# Side-chain substitutions in a minibinder against HypA

A tryptophan in the first helix of HypA offers a binder the broad face of its indole ring and an NH group able to donate a hydrogen bond. Around it lie aliphatic and charged side chains and a histidine near the N terminus. This site, on the hydrogenase maturation factor of a Thermoprotei archaeon, was the target of a 75-residue helical minibinder. All structures and binding outcomes described here came from computation, not experiment.

Target sequence: MHEWALAKSIVDTVLEVAKERSVKSVEEVIIVVGEISQIDLDILRLALKELSKGTIAERASFILREEEAVFKCNSCDKTWSFREVKNKLVSELGEDNPIHFVPDLVYALVRCPYCGSPDFELLRGRGVWIESIRGVK

Starting binder sequence: DDEKFSEAIKSLFDEYDKLKKLVKEGGGVSKEEILEIFKEFFEDLLKKVSSKDHKFLKSAYLSLFEELEEFIEEN

In silico complex, binder last:
């Protein structure tokens, strides 16, 4: 639930980079958002638009791209994607399985698809970062 | 109407920044007092904004409230 603070941090970073590079107008900012980051993308998009008003980023396109979540089993060291588990759960449990609607339940409902261990960690797919900034000098 | 929402967002961030400065300068104000000031500011701000925008203003408030809590704990 940190969309507005995150958006503020993103805009501040964009403006600082633009200042350092003497960019007069920011045209595009590509932001990668992890699949299980718990970020409401509609709120983030609105926050970015609101917080960029009156700045050189006011007319920029803020493009949000989702990064796939990847896990590592601590028991067998194999890596696997959330999509591998999600598809299997839908096949086995039906369309109403709760992980589809609440990604944070992954640690409660999911097991390593290779060895069955509940002991795994997230390698990526939670973070948020700026992939690129493009502008006109 | 959109202007009122944008003004409210700006006011909320300005108050957040003001309260962070108060925390850094000290003066014996408790965590609860700082957070209550921010809460009361938000509640008054809601009265100036159309109900269609309350969800978004509240999301901004909650985000800044959590940041303020963390800032207080660090300072």
């Amino acid at each position: 639930m940190h969309e507005w603070a995150l958006a503020k941090s993103i805009v501040d970073t964009v403006l600082e980079v633009a200042k350092e590079r003497s960019v007069k107008s920011v045209e595009e900012v590509i932001i990668v958002v992890g699949e299980i980051s718990q970020i409401d993308l509609d709120i983030l998009r609105l926050a970015l638009k609101e917080l960029s008003k009156g700045t050189i980023a006011e007319r920029a396109s803020f493009i949000l791209r989702e990064e796939e979540a990847v896990f590592k089993c601590n028991s067998c060291d194999k890596t696997w994607s959330f999509r591998e588990v999600k598809n299997k759960l839908v096949s086995e449990l039906g369309e109403d399985n709760p992980i589809h609607f609440v990604p944070d339940l992954v640690y409660a409902l999911v097991r390593c698809p290779y060895c069955g261990s509940p002991d795994f960690e997230l390698l990526r797919g939670r973070g948020v970062w700026i992939e690129s900034i493009r502008g006109v000098k | 109407d959109d202007e009122k929402f944008s003004e409210a967002i700006k006011s909320l961030f300005d108050e957040y920044d003001k309260l962070k400065k108060l925390v850094k300068e000290g003066g014996g104000v408790s965590k609860e007092e700082i957070l209550e000031i921010f809460k009361e500011f938000f509640e008054d701000l809601l009265k100036k904004v159309s109900s269609k925008d309350h969800k978004f203003l509240k999301s901004a408030y909650l985000s800044l409230f959590e940041e303020l809590e963390e800032f207080i704990e660090e300072n």

In the starting model, the binder's first helix placed Phe5, Ile9 and Phe13 against target Trp4, while its Ser6 hydrogen-bonded to target Glu50 and Lys53. The binder's third helix, from Phe56 to Glu67, ran past target Leu46, Ile43, Trp4, Ala5 and His2. A script chose the substitutions, all in the binder, and each variant was built on and compared with the running best, initially the starting design.

## I9T

The predicted verdict on I9T was a loss. Binder Ile9 had packed against target Trp4, and the variant could not be placed reliably on the target. Threonine keeps the branched shape of isoleucine but is shorter and carries a hydroxyl, so it probably made a poorer nonpolar cover for the indole.

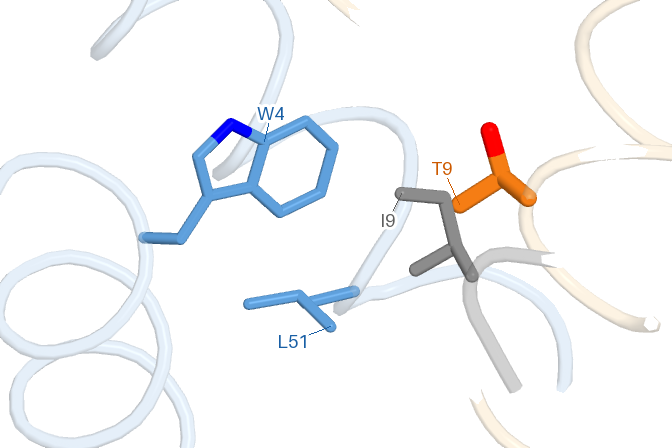
I9T beside target Trp4 and Leu51, with the old side chain in gray, the new one in orange and target residues in blue. These views use one predicted model apiece and draw its polar contacts as dashes; some don't hold up in repeat predictions, and the text doesn't count them.

## S6A/F56G/A60V

Given S6A/F56G/A60V, the variant was expected to bind far more weakly than the running best. Its position on the target was uncertain. Alanine could not form the hydrogen bonds of binder Ser6 to target Glu50 and Lys53, glycine removed the ring that had lain on target Ile43 and Leu46, and valine added bulk where binder Ala60 met target Trp4. Any of these could have been responsible.

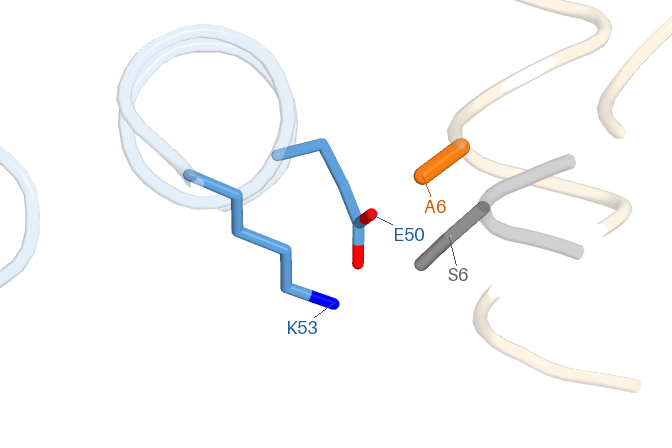
S6A with target Glu50 and Lys53.

## F5Q/I9Y/E70Q

With F5Q/I9Y/E70Q, predicted affinity decreased. No dependable binding geometry emerged. Binder Phe5 had packed against target Trp4, Leu46 and Glu50, so glutamine made a largely nonpolar contact polar, while tyrosine brought a much larger group to the place of binder Ile9. Binder Glu70 had only grazed target His2, making it the least likely cause, although the effects were not separated.

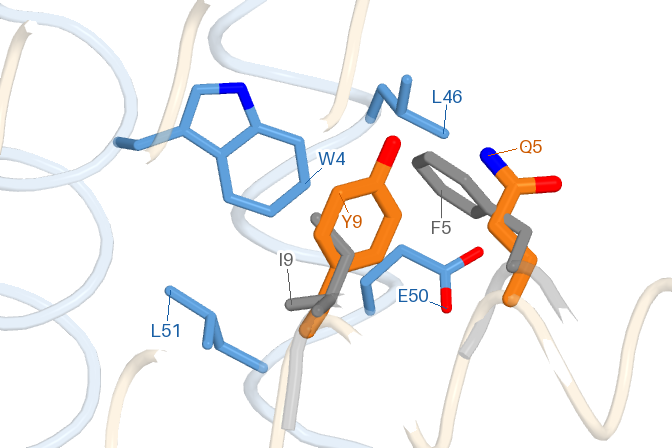
I9Y and F5Q among target Trp4, Leu46, Glu50 and Leu51.

## S6R/I9L/S59D

In the S6R/I9L/S59D variant, modelled recognition of the target was poorer than in the running best. The model did not settle on a pose. Arginine replaced a small hydrogen-bonding group near target Lys53 with a long cation, and leucine altered the shape presented to target Trp4. Aspartate introduced a charge where binder Ser59 had hydrogen-bonded to target Trp4 and packed on Ile43. The loss could not be assigned to one substitution.

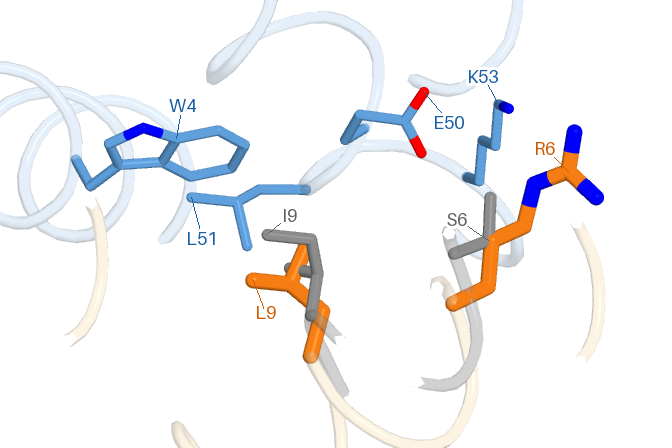
S6R and I9L near target Trp4, Glu50, Leu51 and Lys53.

## F5I/S6Q/S59F

The model estimated that F5I/S6Q/S59F greatly diminished binding. It gave no trustworthy complex from which to read new contacts. The binder had lost an aromatic ring beside target Trp4, along with both serines that had hydrogen-bonded to the target. Phenylalanine at position 59 may also have crowded target Trp4 and Ile43, but it was not tested alone.

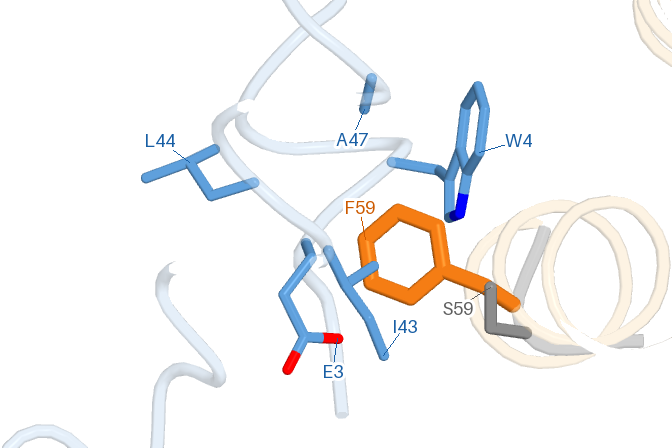
S59F, laid onto the earlier design's pose, with target Glu3, Trp4, Ile43, Leu44 and Ala47.

## A60H

For A60H, the computed verdict was a large loss. The methyl group of binder Ala60 had rested directly against target Trp4, and histidine alone was enough to leave the binding mode unresolved. The likeliest explanation was that the helix passed too close to the indole to admit a polar ring.

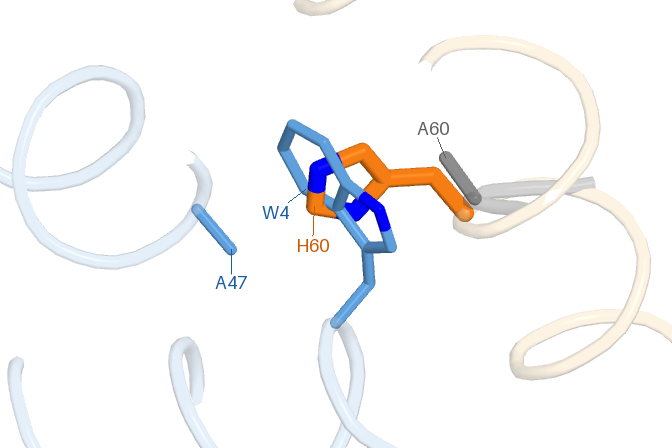
A60H, laid onto the earlier design's pose, with target Trp4 and Ala47.

## S59Q

Given S59Q, the variant was expected to surpass the running best in binding the target. Binder Ser59 had hydrogen-bonded to target Trp4 and packed on Ile43, whereas glutamine only brushed these residues. The contacts therefore did not explain the gain, though they showed that the hydrogen bond was dispensable. Glutamine generally favors helices more than serine does, which may have helped. S59Q was carried forward.

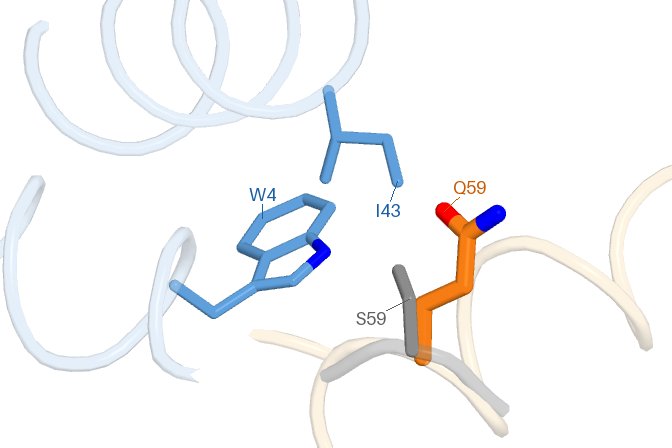
S59Q with target Trp4 and Ile43.

## E67V

With E67V, predicted affinity stayed about the same. In the running best, binder Glu67 packed on target Ala5, and valine packed on target His2 instead. One modest contact had apparently been traded for another, suggesting that this position did not need a negative charge. The substitution was not retained.

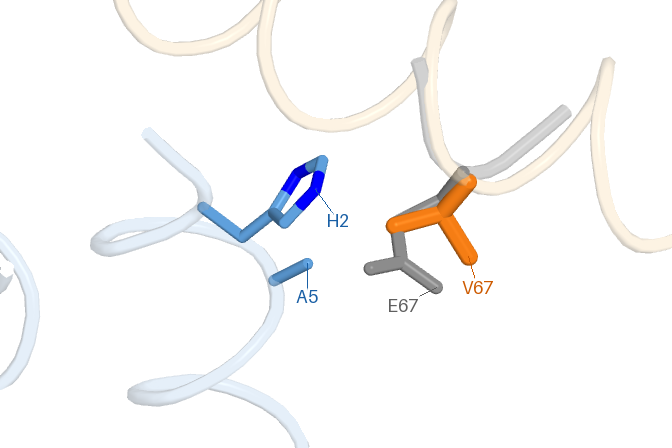
E67V with target His2 and Ala5.

## F13Q/F56Y/A60G

In the F13Q/F56Y/A60G variant, recognition of the target was predicted to be much poorer than in the running best. The binder could not be positioned with confidence. Glutamine removed the ring with which binder Phe13 had bridged target Trp4, Lys8 and Leu51, and glycine removed the methyl of binder Ala60, so target Trp4 plausibly lost cover from both helices. Tyrosine merely added a hydroxyl to the ring beside target Leu46, but the individual effects were unknown.

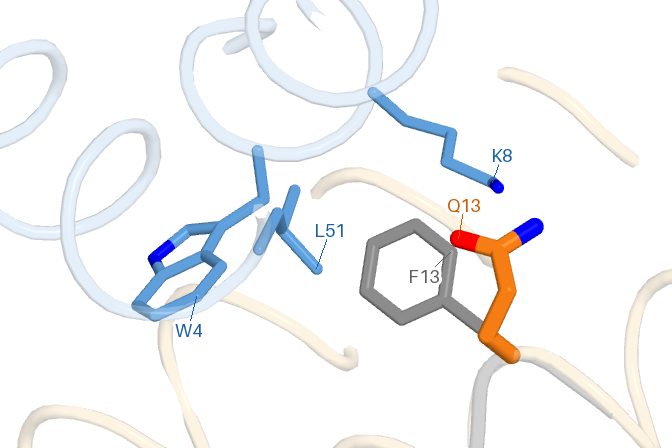
F13Q, laid onto the earlier design's pose, with target Trp4, Lys8 and Leu51.

## F13M/F56Y/S63D

The model estimated that F13M/F56Y/S63D boosted binding. Binder Met13 kept the contacts with target Lys8 and Leu51 but lost that with Trp4, and binder Tyr56 packed on target Leu46 as phenylalanine had.

Binder Ser63 had hydrogen-bonded to the backbone of target Ala5. Aspartate bonded instead to the backbone of target Glu3 and Trp4, while still packing on His2 and Trp4. A carboxylate suits the exposed backbone NH groups at the start of a helix, which may have outweighed the nearby like charge of target Glu3.

Elsewhere, binder Tyr16 packed on target Lys8, binder Asp17 formed a salt bridge with that lysine, and binder Lys10 hydrogen-bonded to the backbone of target Lys53. No single substitution could be credited, and all three were carried forward.

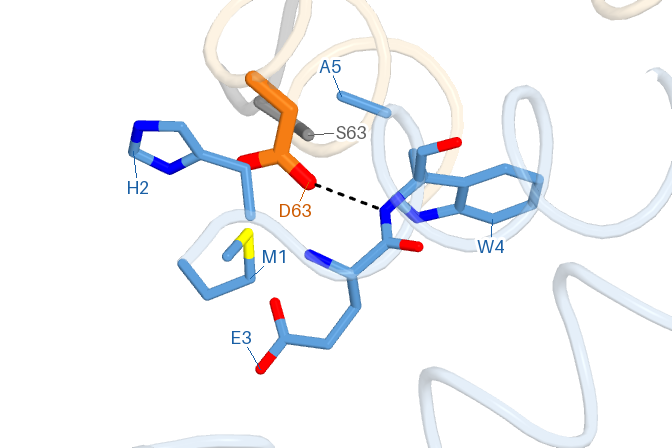
S63D with target Met1, His2, Glu3, Trp4 and Ala5.

## M13F

The predicted verdict on M13F was a gain. Unlike methionine, the restored phenylalanine reached target Trp4 as well as Lys8 and Leu51, and binder Phe5 also regained contact with the indole. This aromatic packing apparently outweighed the loss of the binder's Lys10 hydrogen bond and its Leu64 contact with target Ala5. M13F was kept, and it implied that the preceding gain had come from F56Y, S63D or both.

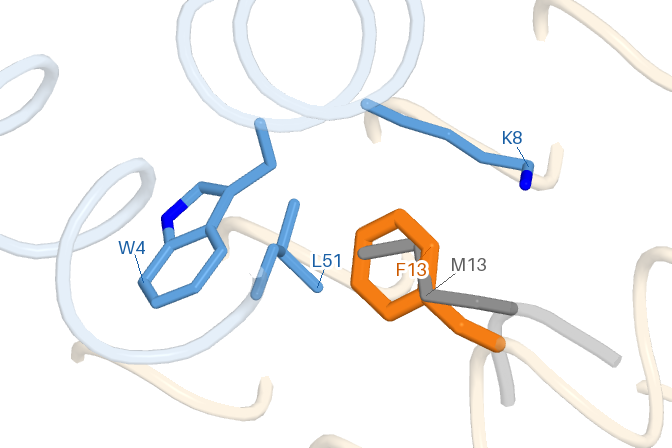
M13F with target Trp4, Lys8 and Leu51.

## F38L/H54R/E67V

Given F38L/H54R/E67V, the variant was expected to bind better than the running best. Binder positions 38 and 54 had no lasting contact with the target before or after, and Val67 only skimmed target Ala5, on which glutamate had packed. These contacts did not account for the gain, and E67V alone had been neutral in an earlier background. An indirect effect through the binder's fold was possible. All three substitutions entered the running best.

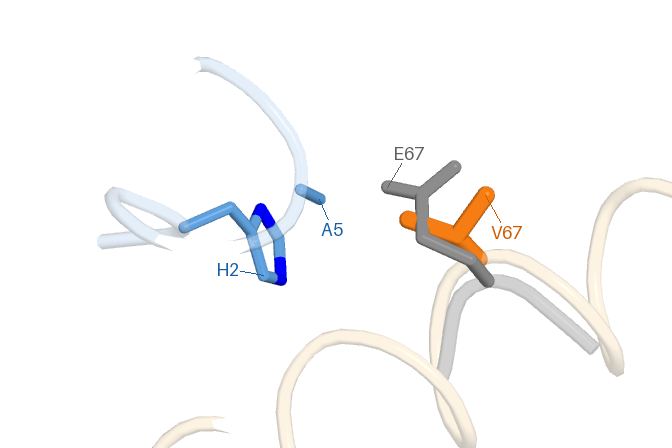
E67V beside target His2 and Ala5.

## Y16F/D53K/E74N

With Y16F/D53K/E74N, computed affinity was essentially unchanged. Binder Phe16 packed on target Lys8 just as tyrosine had, suggesting that the ring sufficed without its hydroxyl. Binder positions 53 and 74 made no steady contact with the target in either design. The running best stood.

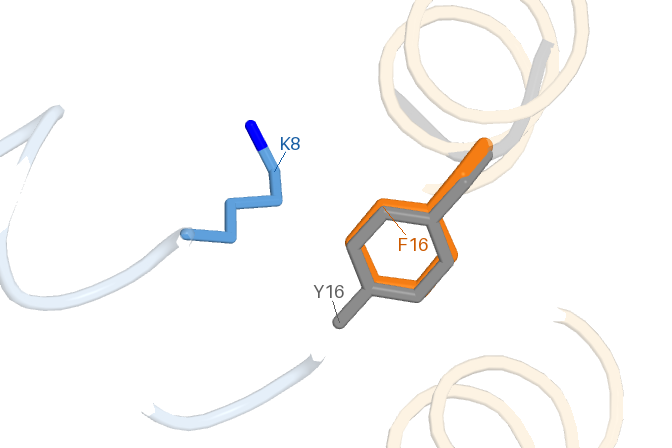
Y16F with target Lys8.

## E66D

In the E66D variant, modelled recognition of the target was about equal to that of the running best. Binder Glu66 had both packed against target His2 and hydrogen-bonded to it, and the shorter aspartate kept only the hydrogen bond. The packing therefore seemed to contribute little. Glu66 remained in place.

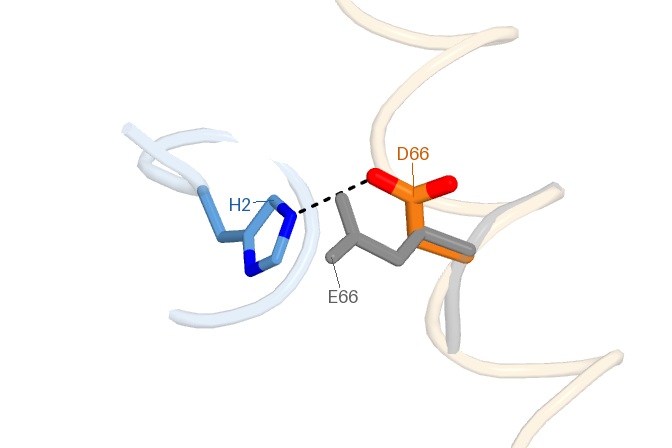
E66D with target His2.

## F13I/D17Y/Q59F

The model estimated that F13I/D17Y/Q59F sharply diminished binding. No reliable arrangement of the complex was found. Isoleucine removed the ring of binder Phe13 from target Trp4, Lys8 and Leu51, and tyrosine could not replace the salt bridge from binder Asp17 to target Lys8. Phenylalanine again put a rigid, bulky group at binder position 59, where glutamine had made only light contact. Each was a plausible cause, and none was isolated.

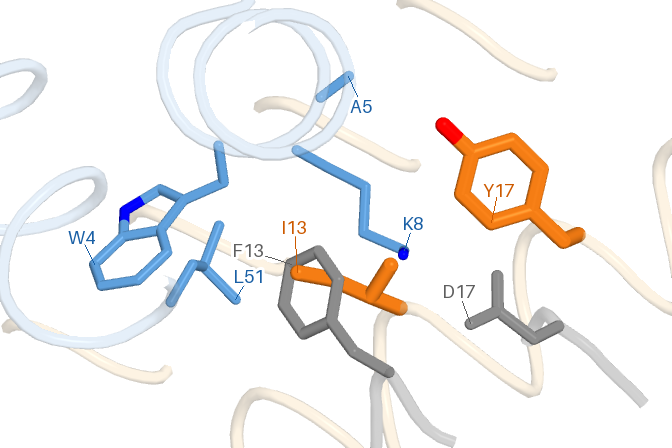
F13I and D17Y with target Trp4, Ala5, Lys8 and Leu51.

## K20V/L22A/E73A

For K20V/L22A/E73A, the predicted verdict was neutral. None of these binder positions touched the target consistently with either its old or its new side chain, which fitted the lack of effect. The running best was unchanged.

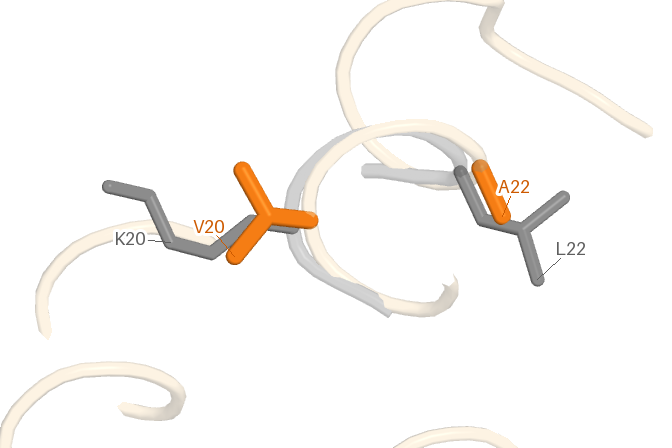
K20V and L22A, with no target residue close enough to be drawn.

## The final design

The best design overall was the one produced by F38L/H54R/E67V, which differed from the start by F38L/H54R/F56Y/S59Q/S63D/E67V. Its interface was modelled with confidence, and it was predicted to bind far better than the starting design.

Final binder sequence: DDEKFSEAIKSLFDEYDKLKKLVKEGGGVSKEEILEILKEFFEDLLKKVSSKDRKYLKQAYLDLFEVLEEFIEEN

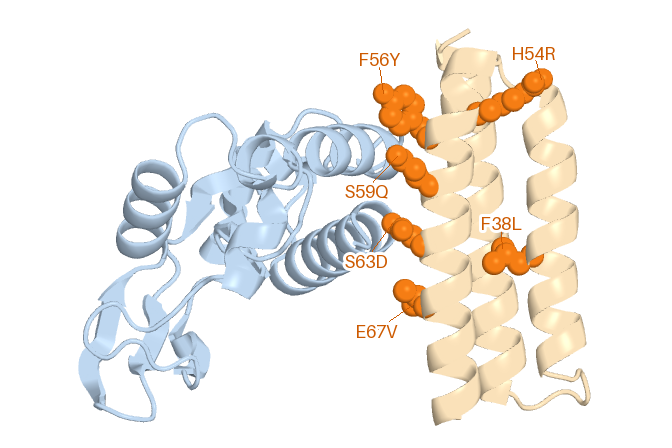
The final complex, with the target in pale blue, the binder in pale orange and side chains that differ from the start as orange spheres.

## What HypA wants from a binder

Above all, the predictions favored a close nonpolar enclosure of target Trp4 by binder Phe5, Ile9, Phe13 and Ala60. Single substitutions supported isoleucine over threonine at position 9, phenylalanine over methionine at 13, and alanine over histidine at 60. Support for Phe5, and for a ring at position 56 against target Leu46, rested on contacts and combined substitutions.

Around this core, the favored design supplied polar partners. Binder Asp63 met the backbone at the start of the target's first helix, and Ser6 hydrogen-bonded to target Glu50 and Lys53. Binder Asp17 paired with target Lys8, against which either aromatic ring at position 16 could pack, and either acidic side chain at position 66 served target His2. Glutamine was preferred to serine at binder position 59, while position 67 tolerated glutamate or valine.

The predictions argued against shrinking the binder's nonpolar side chains around target Trp4, making them polar, or adding bulk at position 60. Less certainly, since these changes came only in combination, they also disfavored glycine in the third helix, phenylalanine or aspartate at position 59, and replacement of Ser6.